Scientist: The surface this antibody Fv covers on an ester cyclase from an Ignavibacteria bacterium includes a helix with acidic side chains, a proline-rich loop and a stretch near the C-terminus.

The target sequence is: MKAGKVVEEFLTAIENNNFTKADNFLSKDFKAVGLGPDPLNSDEFLGAHLALNKGLPDFRFNFKITEDRADRVYLKVKITGTHKNTIPSPAPGIKAIPATNKSVVMPEEPVEITVKDNKITKLKLVHVDGGGLMGLMKQLGVELPAEVTH

The starting Fv is: VH: EVQLVESGPALVKPTQTLTLTCSFSGFSLSTTSVYVSWIRQPPGKALEWLALISLAESSNYITYSSSLKTRLTISKDTSKSQVVLTMTNMDPVDTATYYCARVQPKIFTGTQWFDLWGRGTLVTVSS VL: QPVLTQPPSASGTPGQRVTISCSGSSSNIEVYLVSWYQQVPGTAPKLLIYGNKNRASGVPDRFSGSKSATSASLAISGLQSEDEADYYCAARDTSGSNSHVFGGGTKLTVL

Computed backbone of the complex, before any changes:
């Protein structure tokens, strides 16, 4: 399977709430970087997306692959969704976020994904102003712990 | 250097109120995603979680063990870098080593963990 | 009774692989991530594993963690005498008002 196809099926599985299928595309040593100050393992990354999908059932990456190399895929995402349901408590000390009916329209964000042996080993979200999980929460009016703003 | 140090009486009498202080240092509170928790361990027994408080200036988030909620009060004084636990109506079964621990969360992951522990302080409740 | 169930003891000889289980429920391990702590007798607990499988700083790679459904597992490969300790799993819990629960602990003996 080409690396671009692996990435496409992975992101589509998340959009379709198929987290078992999404997890099968991730290596044991998977790391996601650039969403916040700390790297996320596969369970942490998928757990975060599960929480977002609960709150935004129409969540979409709107991804476009810009380059598909043997072991590296370059793409852009432009996340959209409508906050129609309660988002579960995203961290201790932050209450569950009741539906605001606000639309989220994230800036376009470059993403780099490393693929080896049909498994994703690394996902890097390239920083843009207003991007990442922090940018998404800010659009919903959520005040996050200051640790995540650096 | 990041540290947590528990302090309080080594011995209390039954029915007295226990007051424990956790003094912390080396944390930047400007990042605000730091919490302190109290955990106890009776001699030879398992760890038991007691309470958690956010260190963020803008947060009043506090949680207590459901079985001990009516006896516990946790508070903070960030100007003194302290967290205080009080436990009312002490009984000999409350004899334990009491720990404070730093809690780190990751946003949206549903995880938190105790990444740094104080040395603990033994509190004996006389019979 | 602890919300998370661990075997009360485990044993092995130097060089062997030992696993320690942690059984939970849909209110904790199924939905939240697991951490593991080592407690050498007479000392405070020390973080080993967080986020199911991340090793804490300074923890050797012979320690590993995993989760499947409502259960978690700590594995220690290449067992060494200094691994003799008590081991605790922990997670968030939504079934009551508790924000965190521990397992009952497992005493690991190195023969």
């Amino acid at each position: 399977m080409k690396a671009g196809k692996v990435v496409e099926e992975f992101l589509t599985a998340i959009e379709n709430n198929n987290f078992t299928k999404a997890d099968n595309f991730l290596s044991k040593d998977f790391k996601a970087v650039g969403l916040g100050p700390d790297p996320l393992n596969s369970d942490e990354f998928l757990g975060a997306h599960l929480a977002l999908n609960k709150g935004l059932p129409d969540f979409r990456f709107n991804f476009k692959i810009t380059e598909d190399r043997a072991d590296r895929v370059y793409l852009k995402v432009k996340i959209t969704g409508t906050h129609k349901n309660t988002i579960p408590s995203p961290a201790p000390g932050i209450k569950a976020i009741p539906a605001t009916n606000k639309s989220v329209v994230m800036p376009e964000e470059p993403v780099e994904i490393t693929v080896k042996d049909n498994k994703i080993t690394k996902l890097k979200l390239v920083h843009v102003d207003g991007g990442g999980l922090m940018g998404l929460m800010k659009q919903l009016g959520v005040e996050l712990p200051a640790e995540v703003t650096h | 250097e990041v540290q947590l140090v528990e302090s309080g009486p080594a011995l209390v009498k039954p029915t007295q109120t226990l007051t424990l202080t956790c003094s912390f240092s080396g944390f930047s509170l400007s990042t605000t995603s730091v919490y302190v928790s109290w955990i106890r361990q009776p001699p030879g027994k398992a760890l038991e979680w007691l309470a958690l408080i956010s260190l963020a200036e803008s947060s009043n988030y506090i949680t207590y063990s459901s079985s001990l909620k009516t006896r516990l009060t946790i508070s903070k004084d960030t100007s003194k870098s302290q967290v205080v636990l009080t436990m009312t109506n002490m009984d000999p079964v409350d004899t334990a080593t009491y720990y404070c621990a730093r809690v780190q969360p990751k946003i949206f992951t549903g995880t938190q963990w105790f990444d740094l522990w104080g040395r603990g302080t033994l509190v004996t409740v006389s019979s | 009774q602890p919300v998370l169930t661990q075997p009360p003891s485990a044993s092995g000889t130097p060089g062997q692989r030992v696993t320690i289980s942690c059984s939970g429920s849909s209110s904790n391990i199924e939905v939240y991530l697991v951490s593991w702590y080592q407690q050498v007798p007479g000392t405070a607990p020390k973080l080993l594993i967080y986020g199911n499988k991340n090793r804490a700083s300074g923890v050797p790679d012979r320690f590993s963690g995993s989760k499947s459904a409502t259960s978690a597992s700590l594995a220690i490969s290449g067992l060494q005498s200094e691994d003799e300790a008590d081991y605790y799993c922990a997670a968030r819990d939504t079934s009551g008002s508790n924000s965190h629960v521990f397992g009952g602990g497992t005493k690991l003996t190195v023969l």

How should I read the results?

Colleague: All structures here are computer models, and the effects on binding are predicted from them, not measured. Numbering runs sequentially along each chain, with no antibody scheme. Each trial modifies the best design so far, the reference, and is compared with it.

Scientist: The first trial is light-chain K53->R. In CDR-L2, the lysine lies against target N41 and D43 and hydrogen-bonds to S42. What does arginine do?

Colleague: It ranks about the same, so the reference stands. Arginine keeps the S42 bond and forms salt bridges with target D23 and D43, but light-chain G51 loses its backbone hydrogen bond to target N41. Gains and losses may cancel.

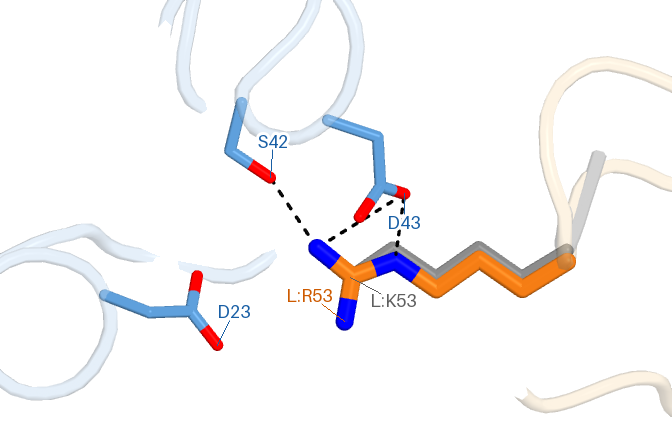
Light-chain K53->R, with the old side chain gray, the new one orange and target D23, S42 and D43 blue. Only one of the repeated predictions is pictured each time, with dashes for its possible hydrogen bonds; only those that persist from model to model count as bonds in the text.

Scientist: What about light-chain R92->K in CDR-L3, where the arginine only grazes target S89 and P92?

Colleague: That is predicted to impair binding greatly, and the variant cannot be placed reliably on the target. The charge is conserved, so arginine's reach or shape may matter, though such faint contacts don't explain the loss.

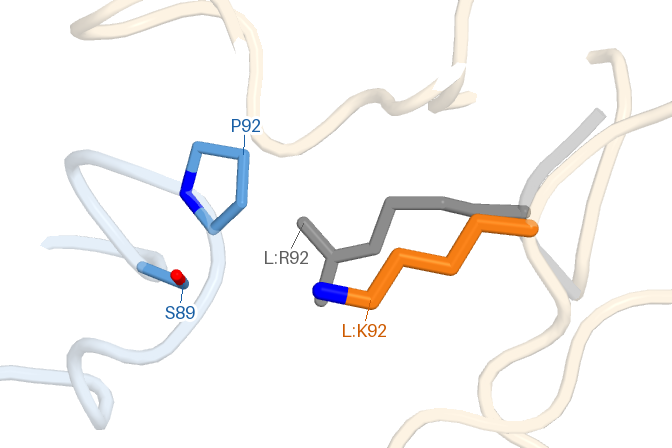
Light-chain R92->K beside target S89 and P92.

Scientist: Heavy-chain Y35, in CDR-H1, rests on target P92 and hydrogen-bonds to its backbone. How does Y35->F fare?

Colleague: It is predicted to improve binding and becomes the reference. The hydrogen bond goes with the hydroxyl, but the ring now touches both target P92 and G93. A plain aromatic ring may sit more comfortably against this largely nonpolar turn.

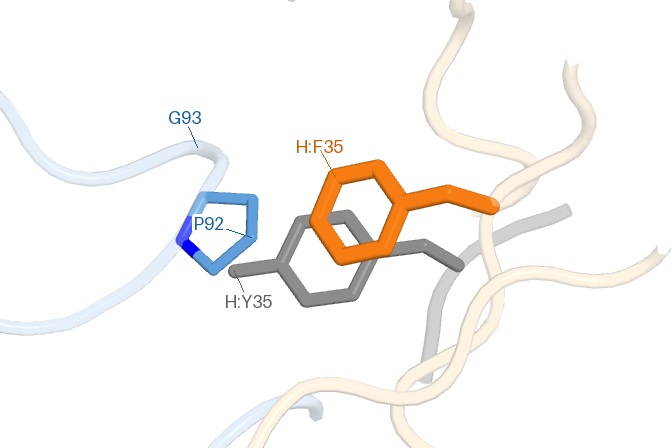
Heavy-chain Y35->F with target P92 and G93.

Scientist: Next is light-chain L33->S. This CDR-L1 leucine leans on target D43 and E44.

Colleague: The variant ranks far worse, with no dependable binding arrangement. Even acidic side chains have nonpolar carbons to rest against, and serine is probably too small to cover them as leucine does.

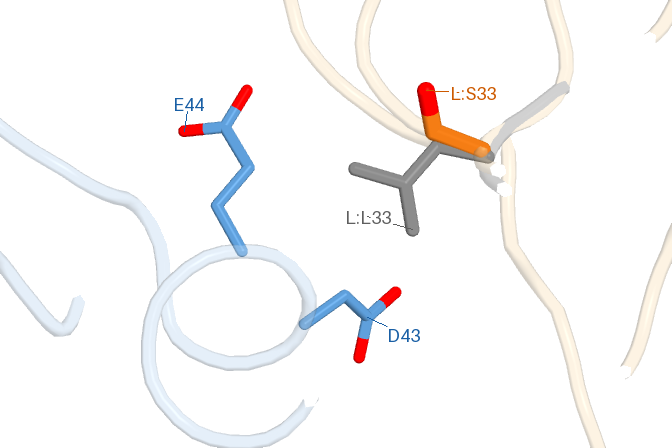
Light-chain L33->S overlaid on the reference pose, with target D43 and E44.

Scientist: And light-chain N54->W, replacing a CDR-L2 asparagine that hydrogen-bonds to target N41 and E44?

Colleague: It is predicted to diminish binding sharply, and the complex is too uncertain to read contacts from. Tryptophan plausibly crowds this polar spot while failing to reproduce the amide's hydrogen bonds.

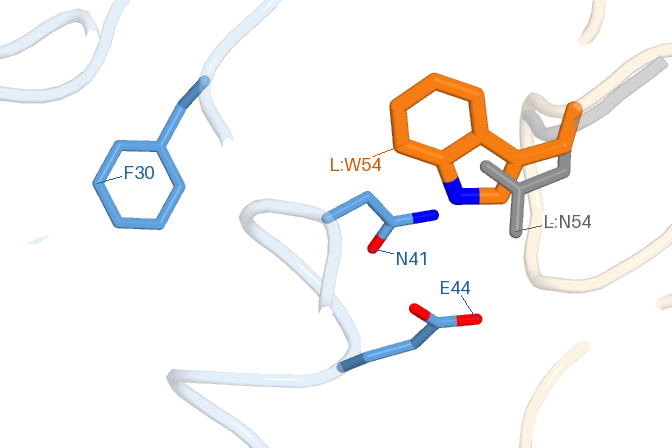
Light-chain N54->W overlaid on the reference pose, with target F30, N41 and E44.

Scientist: In the current reference, light-chain R92 hydrogen-bonds to target S89. What happens with R92->W?

Colleague: This ranks far worse, leaving the Fv's placement unresolved. Neither lysine's charge nor tryptophan's flat bulk stands in for arginine, which suggests that the site suits its long reach and particular hydrogen-bonding geometry.

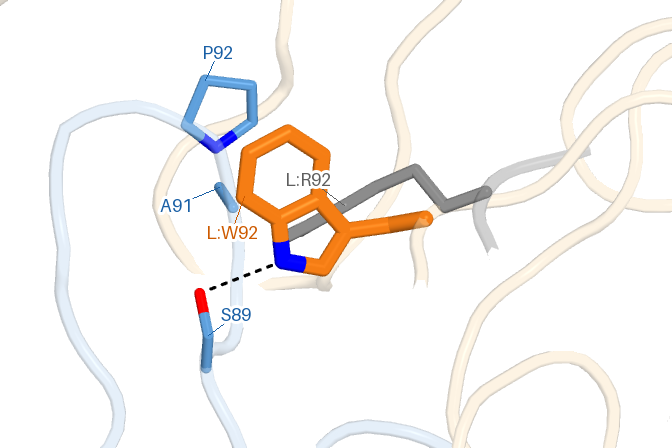
Light-chain R92->W near target S89, A91 and P92.

Scientist: One trial pairs heavy-chain S33->D with light-chain K53->L. The CDR-H1 serine touches target E147 and hydrogen-bonds to the backbone of E147 and V148, while the lysine meets target N41 and S42. What is the outcome?

Colleague: Together they are predicted to be very harmful, and no trustworthy pose emerges. Aspartate could be repelled by target E147, and leucine's side chain cannot hydrogen-bond to S42, but the blame can't be assigned to either alone.

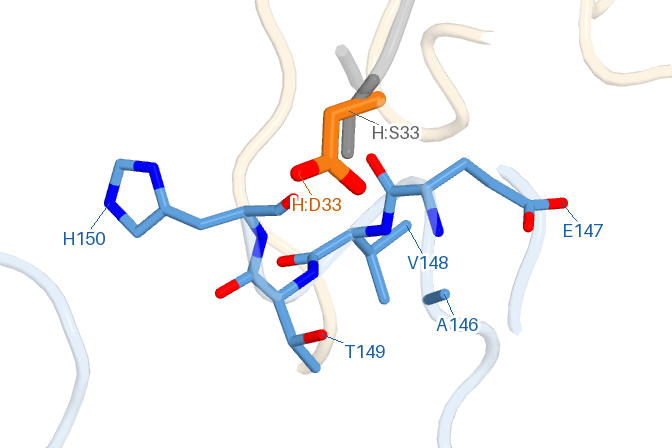
Heavy-chain S33->D overlaid on the reference pose, with target A146 through H150.

Scientist: Heavy-chain G110, in CDR-H3, shares a backbone hydrogen bond with target P90. What does G110->M do?

Colleague: It ranks worse. Methionine reaches target A51, P88, S89 and P90, but the backbone bond disappears, as does the bond from light-chain N54 to target E44. A side chain here may prevent the two backbones from approaching closely.

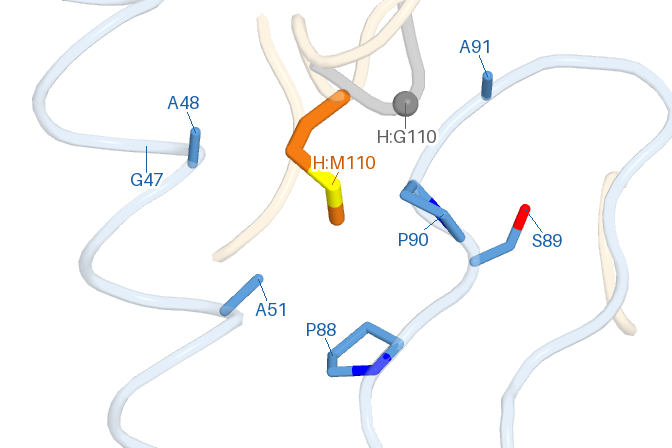
Heavy-chain G110->M among target A51, P88, S89 and P90.

Scientist: Suppose heavy-chain G110->D comes with heavy-chain A56->S. The glycine has that P90 bond, and the CDR-H2 alanine just brushes target E147.

Colleague: The pair is predicted to impair binding. Serine stays at the margin of E147, while aspartate hardly reaches target S89 and lacks the P90 bond. Light-chain R92 also loses its bond to S89. Removing glycine is a plausible cause, given the methionine result, though this trial doesn't isolate it.

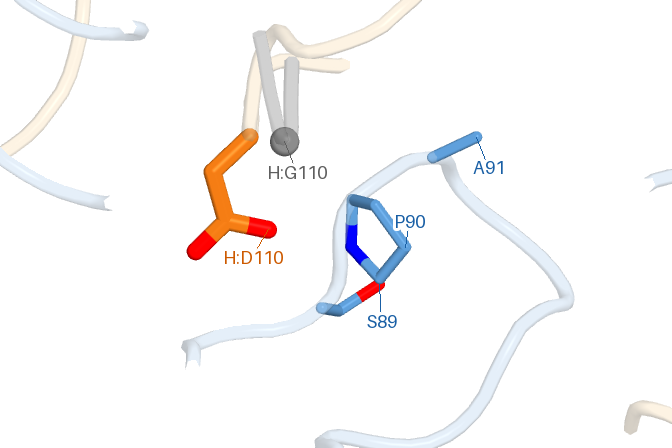
Heavy-chain G110->D beside target S89, P90 and A91.

Scientist: In CDR-L2, light-chain G51 hydrogen-bonds through its backbone to target N41. How about G51->I?

Colleague: That is predicted to diminish binding. Isoleucine touches target E44, but N41 loses its hydrogen bonds to both this position and light-chain N54. The branched side chain seems to disturb a polar network, and new contacts elsewhere apparently don't compensate.

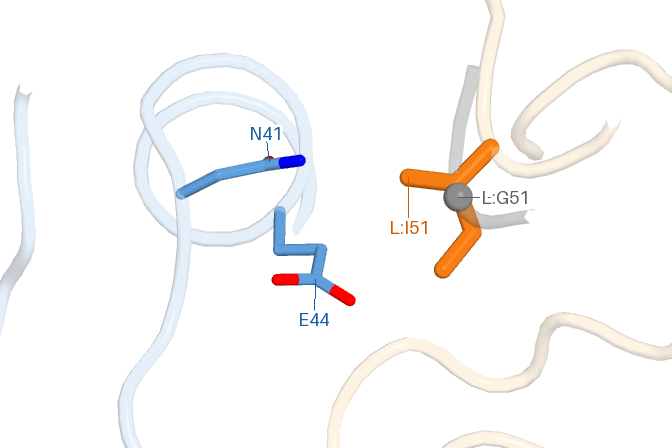
Light-chain G51->I with target N41 and E44.

Scientist: Light-chain K53->R comes up again, now with heavy-chain F35 present. Here the lysine touches target N41 and bonds to S42. How does it compare?

Colleague: This time it ranks worse. The salt bridges to target D23 and D43 form again, but the Fv shifts. Light-chain G51 and N54 lose their bonds to target N41, and N54 also lets go of E44. That wider disruption may outweigh the charge pairing.

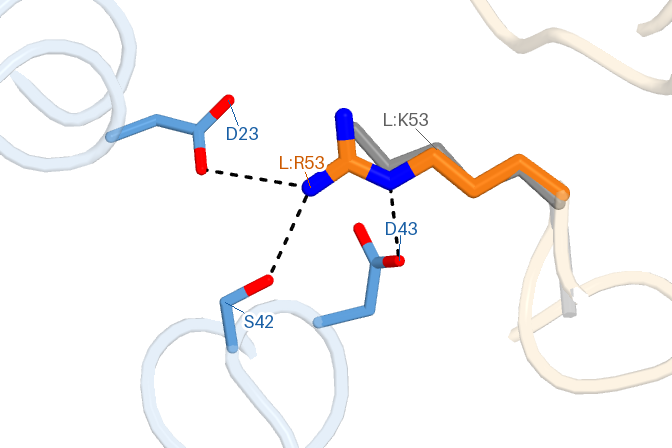
Light-chain K53->R with target D23, S42 and D43, the old binder superimposed on the new pose.

Scientist: What of heavy-chain G110->E, at the glycine whose backbone pairs with target P90?

Colleague: It is predicted to be severely harmful, with no reliable model of the complex. All three variants that replace this glycine rank below the reference, so I infer that the loop needs its compactness or backbone freedom.

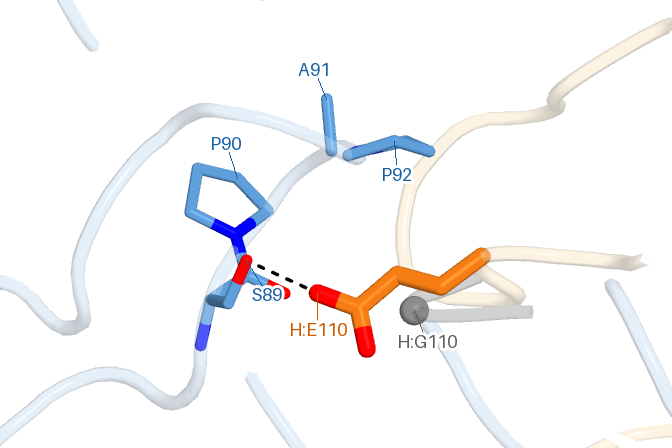
Heavy-chain G110->E alongside target S89, P90, A91 and P92.

Scientist: Also in CDR-H3, heavy-chain P105 sits against target P92. What follows from P105->S?

Colleague: The substitution is predicted to boost binding and is carried forward. Serine still touches P92, but the pose moves. Target E147 gains contact with heavy-chain F35 and hydrogen bonds from heavy-chain S54 and S59, while some packing is lost, including F35 against target G93. Removing proline's backbone constraint may let the Fv settle differently, making the benefit indirect.

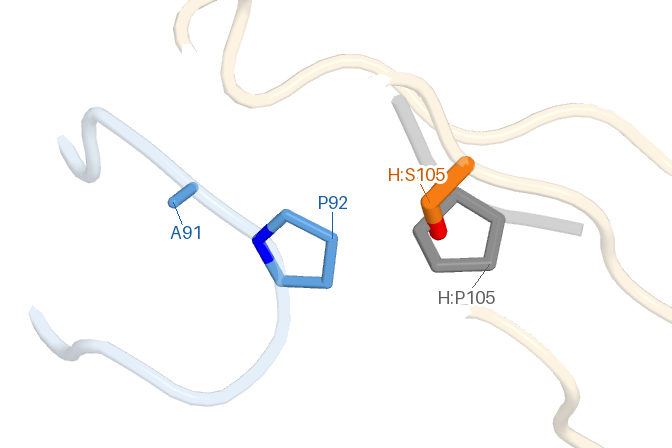
Heavy-chain P105->S next to target A91 and P92.

Scientist: Now light-chain K53->R is combined with light-chain T94->Y. The lysine still meets target N41 and S42, and the CDR-L3 threonine scarcely reaches target P88. What is predicted?

Colleague: The pair ranks far better and becomes the reference. Arginine bonds to S42 and forms a salt bridge with target D43, while tyrosine spreads over target T86, P88 and A96. Heavy-chain Y61 gains contact with target I94 and K95, although heavy-chain F108 loses its backbone bond to target P90. Since arginine alone brings no gain in earlier references, the ring's broader coverage is an attractive explanation. Tyrosine is never tried alone, however, so the credit belongs to the pair.

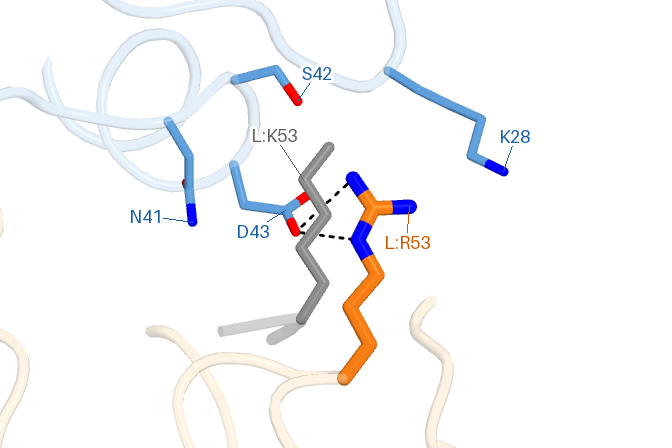
Light-chain K53->R near target K28, N41, S42 and D43.

Scientist: Light-chain V31, in CDR-L1, nestles among target L50, K54 and P88. How does V31->I do?

Colleague: It is predicted to impair binding. Isoleucine retains those neighbours and adds target A51, but light-chain Y32 loses contact with P88. The extra carbon may crowd a site that valine already fills.

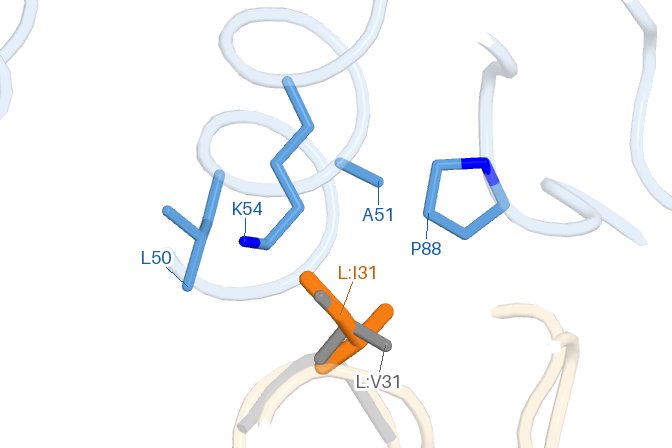
Light-chain V31->I among target L50, A51, K54 and P88.

Scientist: And heavy-chain T109->M, where the CDR-H3 threonine lies against target L40 and E44?

Colleague: It ranks worse, so threonine stays. Methionine keeps both contacts, adds target G47 and A48, and makes a backbone bond with target P90. Meanwhile, heavy-chain F35 and S54 lose target E147, and heavy-chain Y61 loses target K95. The local gain seems to cost a better fit elsewhere.

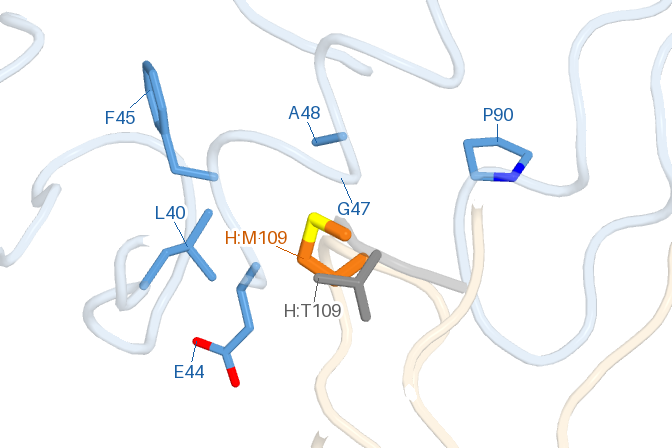
Heavy-chain T109->M with target L40, E44, G47, A48 and P90.

Scientist: Which design is best overall?

Colleague: The one carrying heavy-chain Y35->F and P105->S with light-chain K53->R and T94->Y. It ranks far better than the start, and its interface is predicted with confidence.

Its sequence is: VH: EVQLVESGPALVKPTQTLTLTCSFSGFSLSTTSVFVSWIRQPPGKALEWLALISLAESSNYITYSSSLKTRLTISKDTSKSQVVLTMTNMDPVDTATYYCARVQSKIFTGTQWFDLWGRGTLVTVSS VL: QPVLTQPPSASGTPGQRVTISCSGSSSNIEVYLVSWYQQVPGTAPKLLIYGNRNRASGVPDRFSGSKSATSASLAISGLQSEDEADYYCAARDYSGSNSHVFGGGTKLTVL

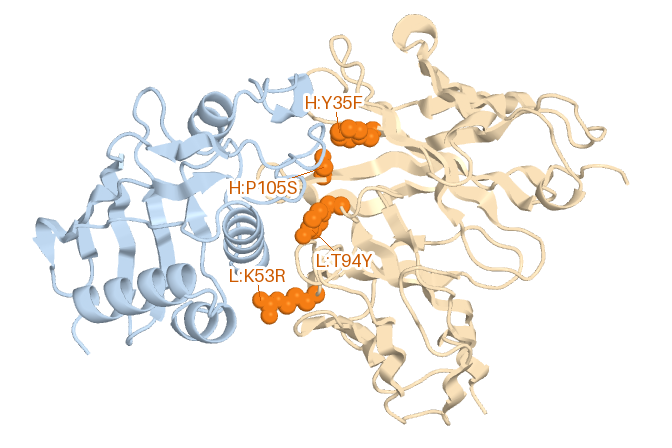
The whole final complex, with the target pale blue, the binder pale orange and side chains that differ from the start as orange spheres.

Scientist: So what does this target want from a binder?

Colleague: Along the target's proline-rich loop, from T86 to A96, the predictions favor aromatic rings: heavy-chain F35 and Y61, and light-chain Y32 and Y94. They also favor arginine at light-chain 92, bonding to target S89. In heavy-chain CDR-H3, they prefer serine to proline at 105, threonine to methionine at 109, and glycine at 110, while I107 and F108 cover nonpolar target residues.

At the acidic helix, the modelled interface pairs heavy-chain K106 with target E44 and light-chain R53 with target D43, although that arginine ranks better only in the design that also has light-chain Y94 and heavy-chain S105. Light-chain L33 and V31 supply aliphatic packing, and light-chain E30 pairs with target K54. Target E147 takes hydrogen bonds from the small hydroxyl side chains of heavy-chain S54 and S59.

The predictions argue against shrinking light-chain L33, enlarging light-chain V31, G51 or N54, and replacing heavy-chain G110 or light-chain R92. An acidic residue beside target E147 is suspect too, though never tested alone. Several larger side chains gain local contacts and still rank worse, so the predictions favor added bulk only where the rest of the interface can accommodate it.